Scientist: The target is a GCN5-related N-acetyltransferase from Terriglobia, possibly just one domain of it. The site spans its N-terminal strand and a nearby helix, and the binder is a nanobody.

Target: MTETRIRPATSADIATVVRHRQQMFADMGRGTRADLDAMGTTTTTYLRDAMPAGRYQGWLAETAEGRVVAGVGIAIVAWPGSPDDLAPRRGWVINVYTEAEYRRRGIAKRLMEMLVEWCRANGFGSVALHASPLGRALYEGIGFKPTNEMRLKL

Starting nanobody: QVQLQESGGGLVQAGGSLRLSCAASGNTFNILIYGWYRQAPGKERELVASIFIDGSADYADSVKGRFTISRDNAKNTVYLQMNSLKPEDTAVYYCAASTAVWLGGSGSLDDDADYWGQGTQVTVSS

How should I read the mutants?

Colleague: Every structure and binding outcome here comes from computational prediction, not measurement. Numbering is sequential along each chain, with no antibody scheme. Swaps are always in the nanobody, and the residues they touch are the target's. Each mutant is built on and compared with the working design, the best so far.

Scientist: Take D54N with W102S. D54 in CDR2 rests against E117, and W102 in CDR3 lies across T4, R5 and A64.

Colleague: Predicted affinity is lower, so neither is kept. No reliable binding pose emerges. Serine probably cannot cover the surface that tryptophan does, though either swap could be responsible.

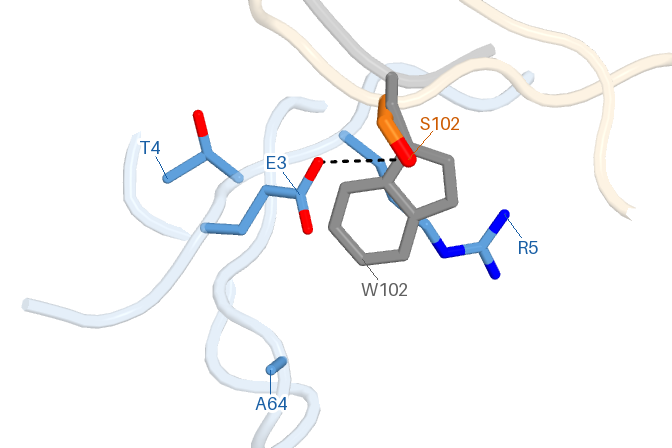
W102S beside target E3, T4, R5 and A64, with the old side chain gray, the new one orange and target residues blue. Here and below, any dashes link polar atoms that lie close in one sampled model; the text counts only contacts that most of the models share.

Scientist: What about N30F, W102F and G104S? N30 in CDR1 touches P8 and hydrogen-bonds to Q57, W102 covers T4, R5 and A64, and G104 grazes M1 through T4.

Colleague: This mutant is predicted to bind worse and is dropped. Its placement is uncertain. Phenylalanine cannot make N30's side-chain hydrogen bond and is smaller than tryptophan, so there are several plausible causes.

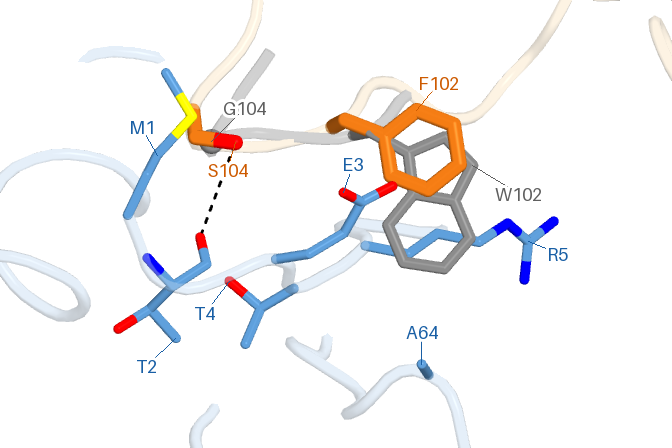
W102F and G104S with target M1 through R5 and A64.

Scientist: And L32F with G105Y? L32 in CDR1 contacts M114, while G105 in CDR3 hydrogen-bonds to E3 through its backbone.

Colleague: Predicted affinity decreases, and the starting design stays. There is no dependable pose to inspect. Both swaps add bulk, and losing glycine may also restrict the loop's shape.

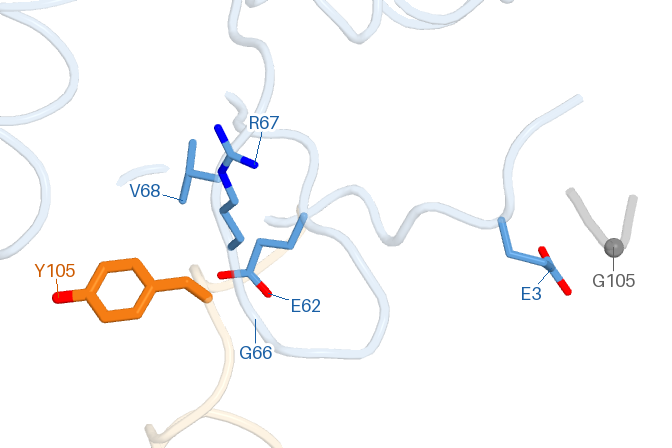
G105Y laid onto the earlier design's pose, near target E3, E62 and R67.

Scientist: Next are F29S and S108F. The backbone of F29 hydrogen-bonds to W118, and S108 in CDR3 has no lasting contact.

Colleague: The pair is predicted to be advantageous and enters the working design. S29 keeps the backbone bond, which needs no aromatic ring, while F108 finds no stable partner. Elsewhere, N30 gains a hydrogen bond to W118 and L103 settles against T4, so the benefit may be indirect.

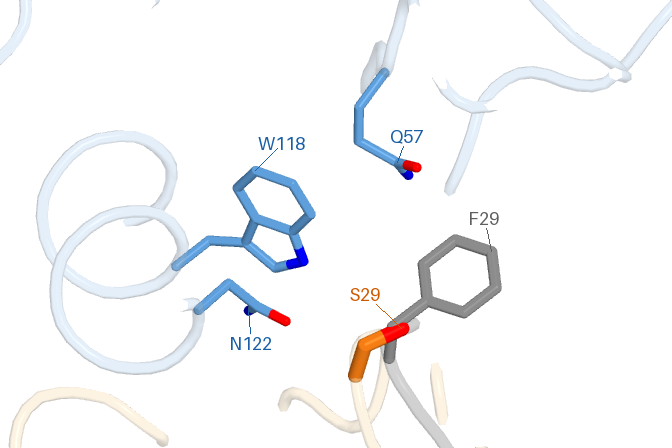
F29S with target Q57, W118 and N122.

Scientist: Consider N30F, I53V and L103V. N30 hydrogen-bonds to Q57 and W118, and I53 touches E117. L103 lies against T4, I6 and R110, with a backbone bond to T4.

Colleague: Predicted affinity is far lower, and all three are discarded. No convincing pose results. Removing a polar side chain while shortening two hydrophobic ones could weaken all three loops' contacts at once.

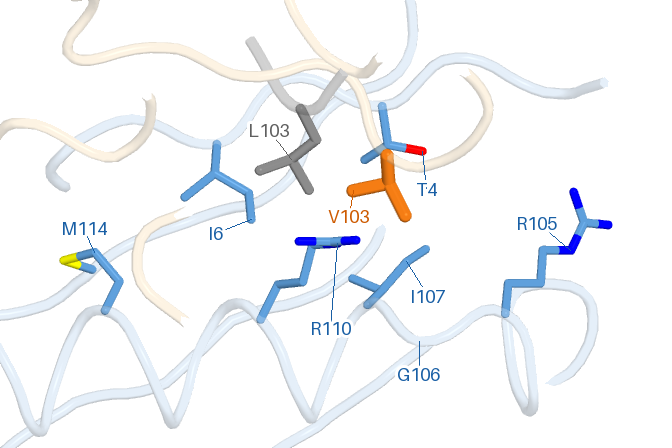
L103V with target residues including T4, I6, R110 and M114.

Scientist: What does L103D do alone? It replaces that same leucine against T4, I6 and R110.

Colleague: It is predicted to be very damaging, so leucine stays. The complex cannot be placed reliably. In this loop, the cost of putting a charge beside hydrophobic I6 may outweigh any attraction to R110.

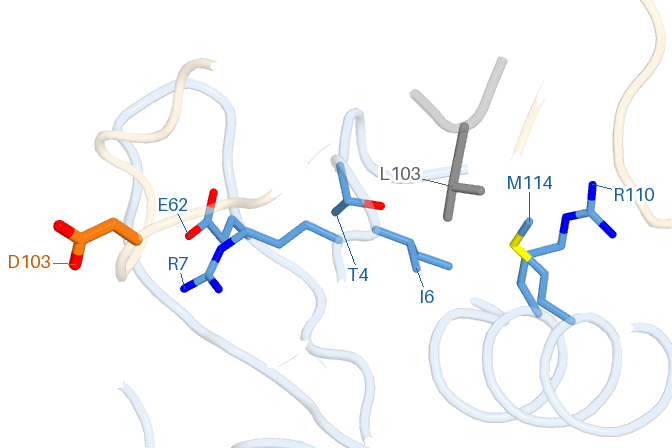
L103D laid onto the earlier design's pose, near target T4, I6 and R110.

Scientist: How about D54R, A100G and V101I? D54 touches E117 and now forms a salt bridge with R110. A100 contacts R5 and R7, and V101 pairs backbones with I6.

Colleague: The mutant is predicted to bind much worse and is set aside. Without a trustworthy pose, I can only suggest causes: arginine may repel R110, and glycine may loosen the stretch that pairs with the target's strand.

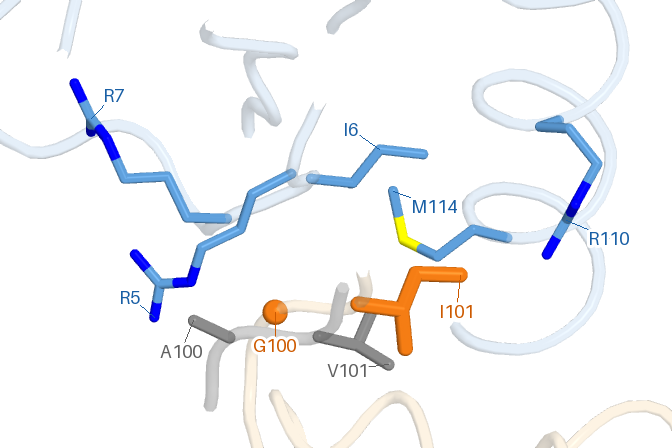
V101I and A100G with target R5, I6, R7, R110 and M114.

Scientist: And D54H by itself, at that position contacting R110 and E117?

Colleague: Predicted affinity decreases, so D54 remains. The pose is unresolved. Histidine gives up the negative charge and brings a bulkier ring, either of which might suit this spot poorly.

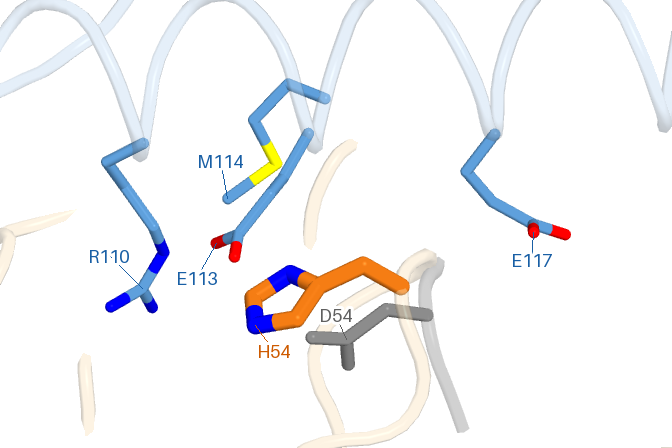
D54H with target R110, E113, M114 and E117.

Scientist: What of F52E? F52 in CDR2 only brushes R110.

Colleague: That swap is predicted to be damaging and is not kept. No clear pose emerges, and so slight a contact hardly explains the loss. The ring may support the nanobody's loops or shelter the surface near the target's M114.

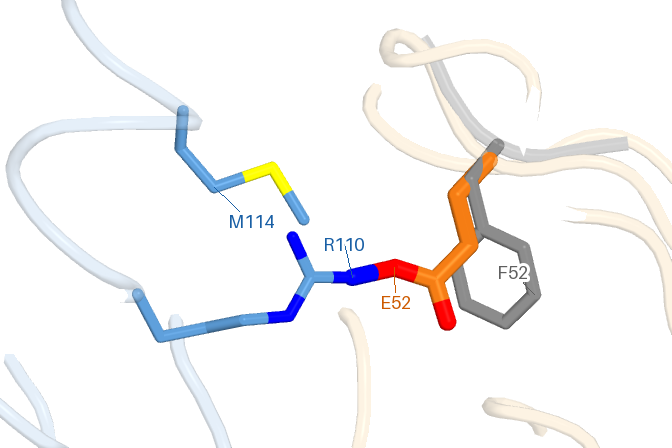
F52E with target R110 and M114.

Scientist: Then L109K, in CDR3. The leucine has no persistent contact with the target.

Colleague: Predicted affinity increases, and K109 is carried forward. It forms a salt bridge with E3, and the nanobody's D112 gains one with R5. The N30 bond to W118, the D54 bridge to R110 and L103's packing against T4 are lost. Complementary charges along the target's N-terminus probably outweigh those losses.

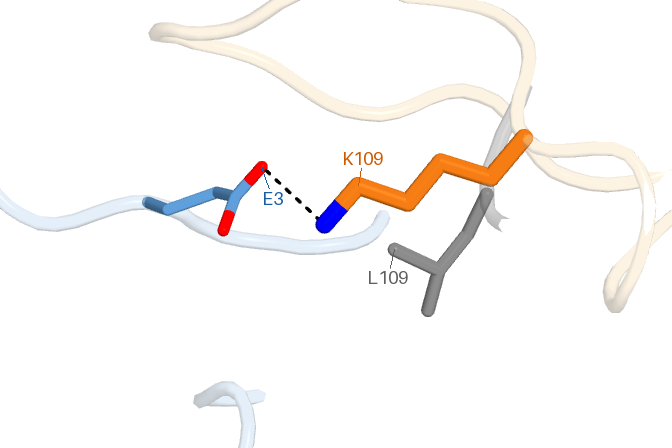
L109K with target E3.

Scientist: Try I53L and G104N. I53 sits against E117, W118 and A121, while G104 has no regular partner.

Colleague: Predicted affinity is higher, so both join the working design. L53 contacts E117 and W118, and N104 skims E3. L103 regains its packing against T4, while the D112 bridge to R5 goes. Leucine's branching may fit the helix better, or asparagine may steady CDR3, but their effects cannot be separated.

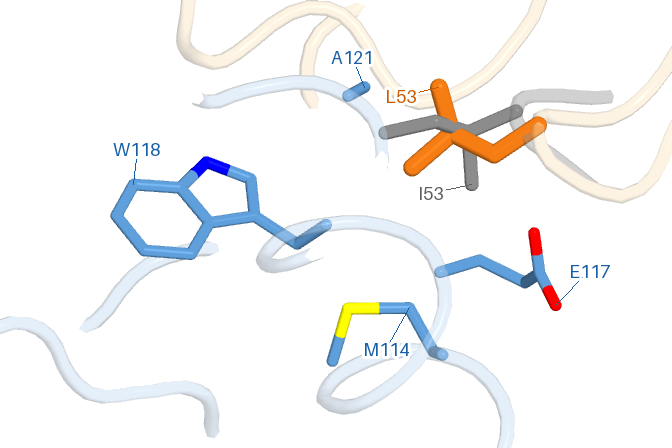
I53L with target M114, E117, W118 and A121.

Scientist: What about S106G and D110M? Neither of these CDR3 residues stays in contact with the target.

Colleague: This mutant is predicted to bind better and becomes the working design. The new residues make no lasting contact either. However, F52 now meets M114, V101 rests against I6 and F108 reaches R110, while L103's packing against T4 and the K109 bridge to E3 disappear. The loop plausibly reshapes, bringing hydrophobic side chains onto the target.

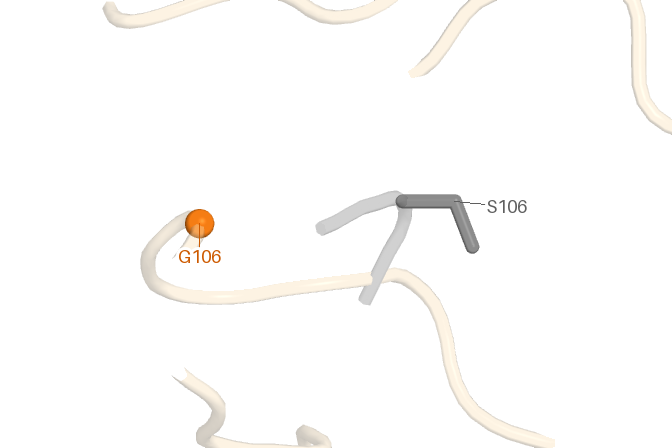
S106G, with the old binder laid onto the new pose and no target residue close enough to draw.

Scientist: And L32F alone, where the leucine touches M114?

Colleague: Predicted affinity is lower, so L32 stays. F32 reaches W59, M114 and W118. N30 bonds to W118, L53 shifts from W118 to A121, and V101 from I6 to M114. The larger ring seems to displace its neighbours, so a wider reach need not mean a better fit.

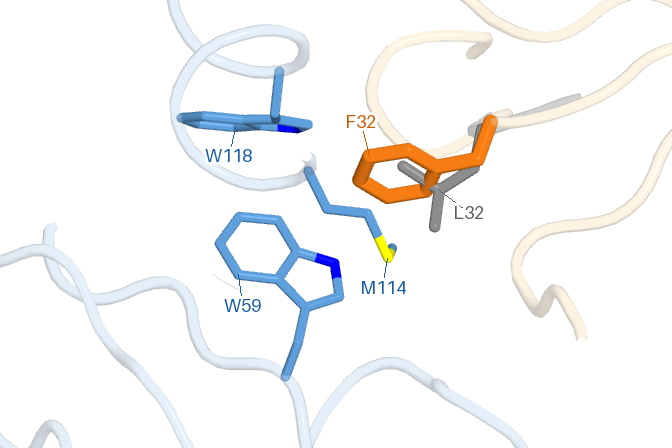
L32F with target W59, M114 and W118.

Scientist: Consider D54S, L103D and G107A. D54 touches E117, and G107 grazes R110. L103 contacts M1, I6 and R110 and pairs backbones with T4.

Colleague: The combination is predicted to be advantageous, and all three are kept. D103 holds the T4 bond and forms a salt bridge with R110, S54 still touches E117, and A107 only skims R110. G106 gains a backbone bond to R110, F52 reaches E117 and L53 reaches A121, though V101 loses its packing against I6.

L103D alone was predicted to be very damaging earlier, so its surroundings evidently matter. The altered CDR3 may now position the aspartate well, and small, neutral S54 may relieve repulsion with E117.

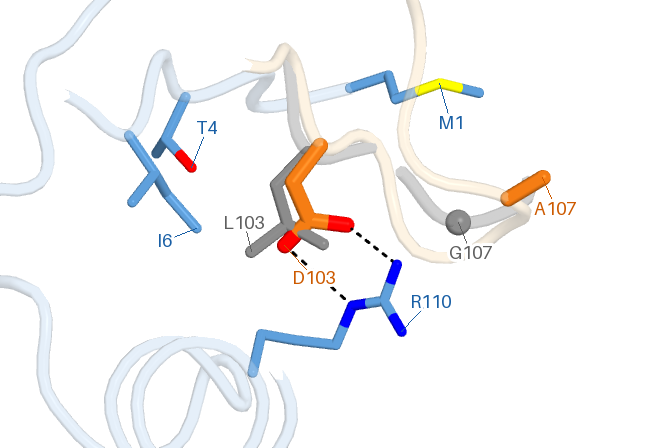
L103D and G107A with target M1, T4, I6 and R110.

Scientist: What happens with W102H and D103H? W102 covers E3, T4, R5 and A64, while D103 bridges to R110 and pairs backbones with T4.

Colleague: Predicted affinity decreases sharply, leaving the working design unchanged. H102 hydrogen-bonds to E3 and touches R5, but leaves T4 and A64. H103 keeps the backbone bond and still contacts R110, with a hydrogen bond replacing the salt bridge. The L53 contact with A121 and G106 bond to R110 vanish. Reduced coverage and lost charge pairing probably both contribute.

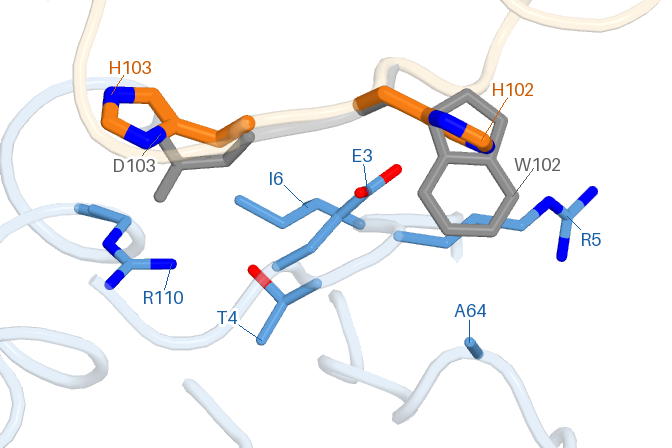
D103H and W102H with target residues including E3, T4, R5, A64 and R110.

Scientist: How about S29F, D103L and D111G? S29 has its backbone bond to W118, D103 bonds to T4 and bridges to R110, and D111 in CDR3 now bridges to R5.

Colleague: The mutant is predicted to bind worse and is not adopted. Both backbone bonds survive, and L103 lies against T4, I6 and R110, but G111 loses touch with the target. A100 gains R5, while L53 leaves A121 and N104 leaves E3. The added packing apparently cannot replace the salt bridges.

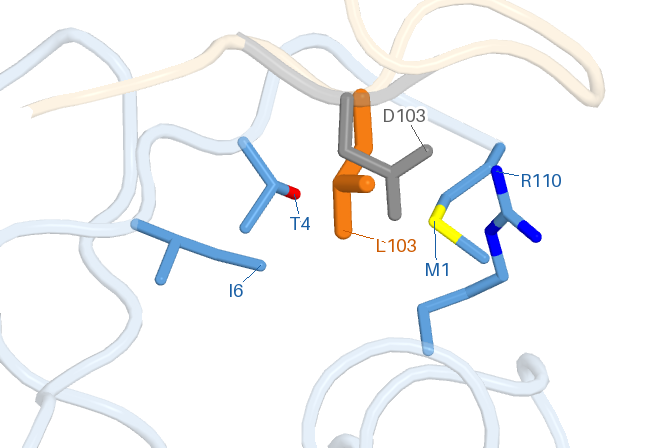
D103L with target M1, T4, I6 and R110.

Scientist: And D103L with F108S? D103 has those same T4 and R110 contacts, and F108 lies against R110 and M114.

Colleague: Predicted affinity is much lower, so neither is retained. L103 keeps the T4 bond and touches I6 and R110. S108 hydrogen-bonds to R110 but no longer reaches M114. N30 gains P8, while F52 loses E117, L53 loses A121 and N104 loses E3. The drop exceeds that of the previous D103L mutant, suggesting that F108's ring matters, though no mutant isolates it.

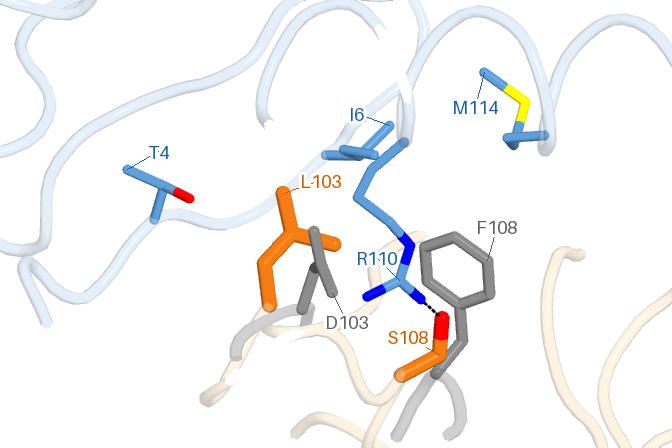
D103L and F108S with target T4, I6, R110 and M114.

Scientist: Which design comes out best overall?

Colleague: The one that gained D54S, L103D and G107A, and also carries F29S, I53L, G104N, S106G, S108F, L109K and D110M. It is predicted to bind far better than the start, with a confidently modelled interface.

Final nanobody: QVQLQESGGGLVQAGGSLRLSCAASGNTSNILIYGWYRQAPGKERELVASIFLSGSADYADSVKGRFTISRDNAKNTVYLQMNSLKPEDTAVYYCAASTAVWDNGGAFKMDDADYWGQGTQVTVSS

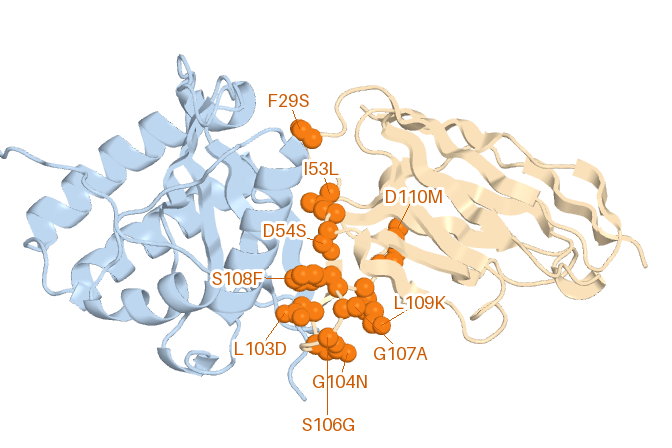
The final complex, with the target pale blue, the binder pale orange and side chains that differ from the start as orange spheres.

Scientist: So what does this target want from a binder?

Colleague: The predictions favor a CDR3 that pairs with the target's first strand, through the backbones of V101 at I6 and D103 at T4, with tryptophan at 102 covering E3 through R5 and A64. In the final loop, they favor acids at 103 and 111, facing the target's R110 and R5.

Along the helix, they favor hydrophobic side chains: L32, F52 and F108 around M114, and L53 against E117, W118 and A121. Small S54 sits beside E117, while N30 offers a polar group to Q57 and the backbone of S29 bonds to W118.

They disfavor phenylalanine at 32, glutamate at 52 and histidine at 54. Mutants that shrink W102 or F108, or replace N30 with phenylalanine, also fare worse in the predictions, though always alongside other swaps. Avoid assuming that a charge works in any setting, since aspartate at 103 is favored only after other positions have changed.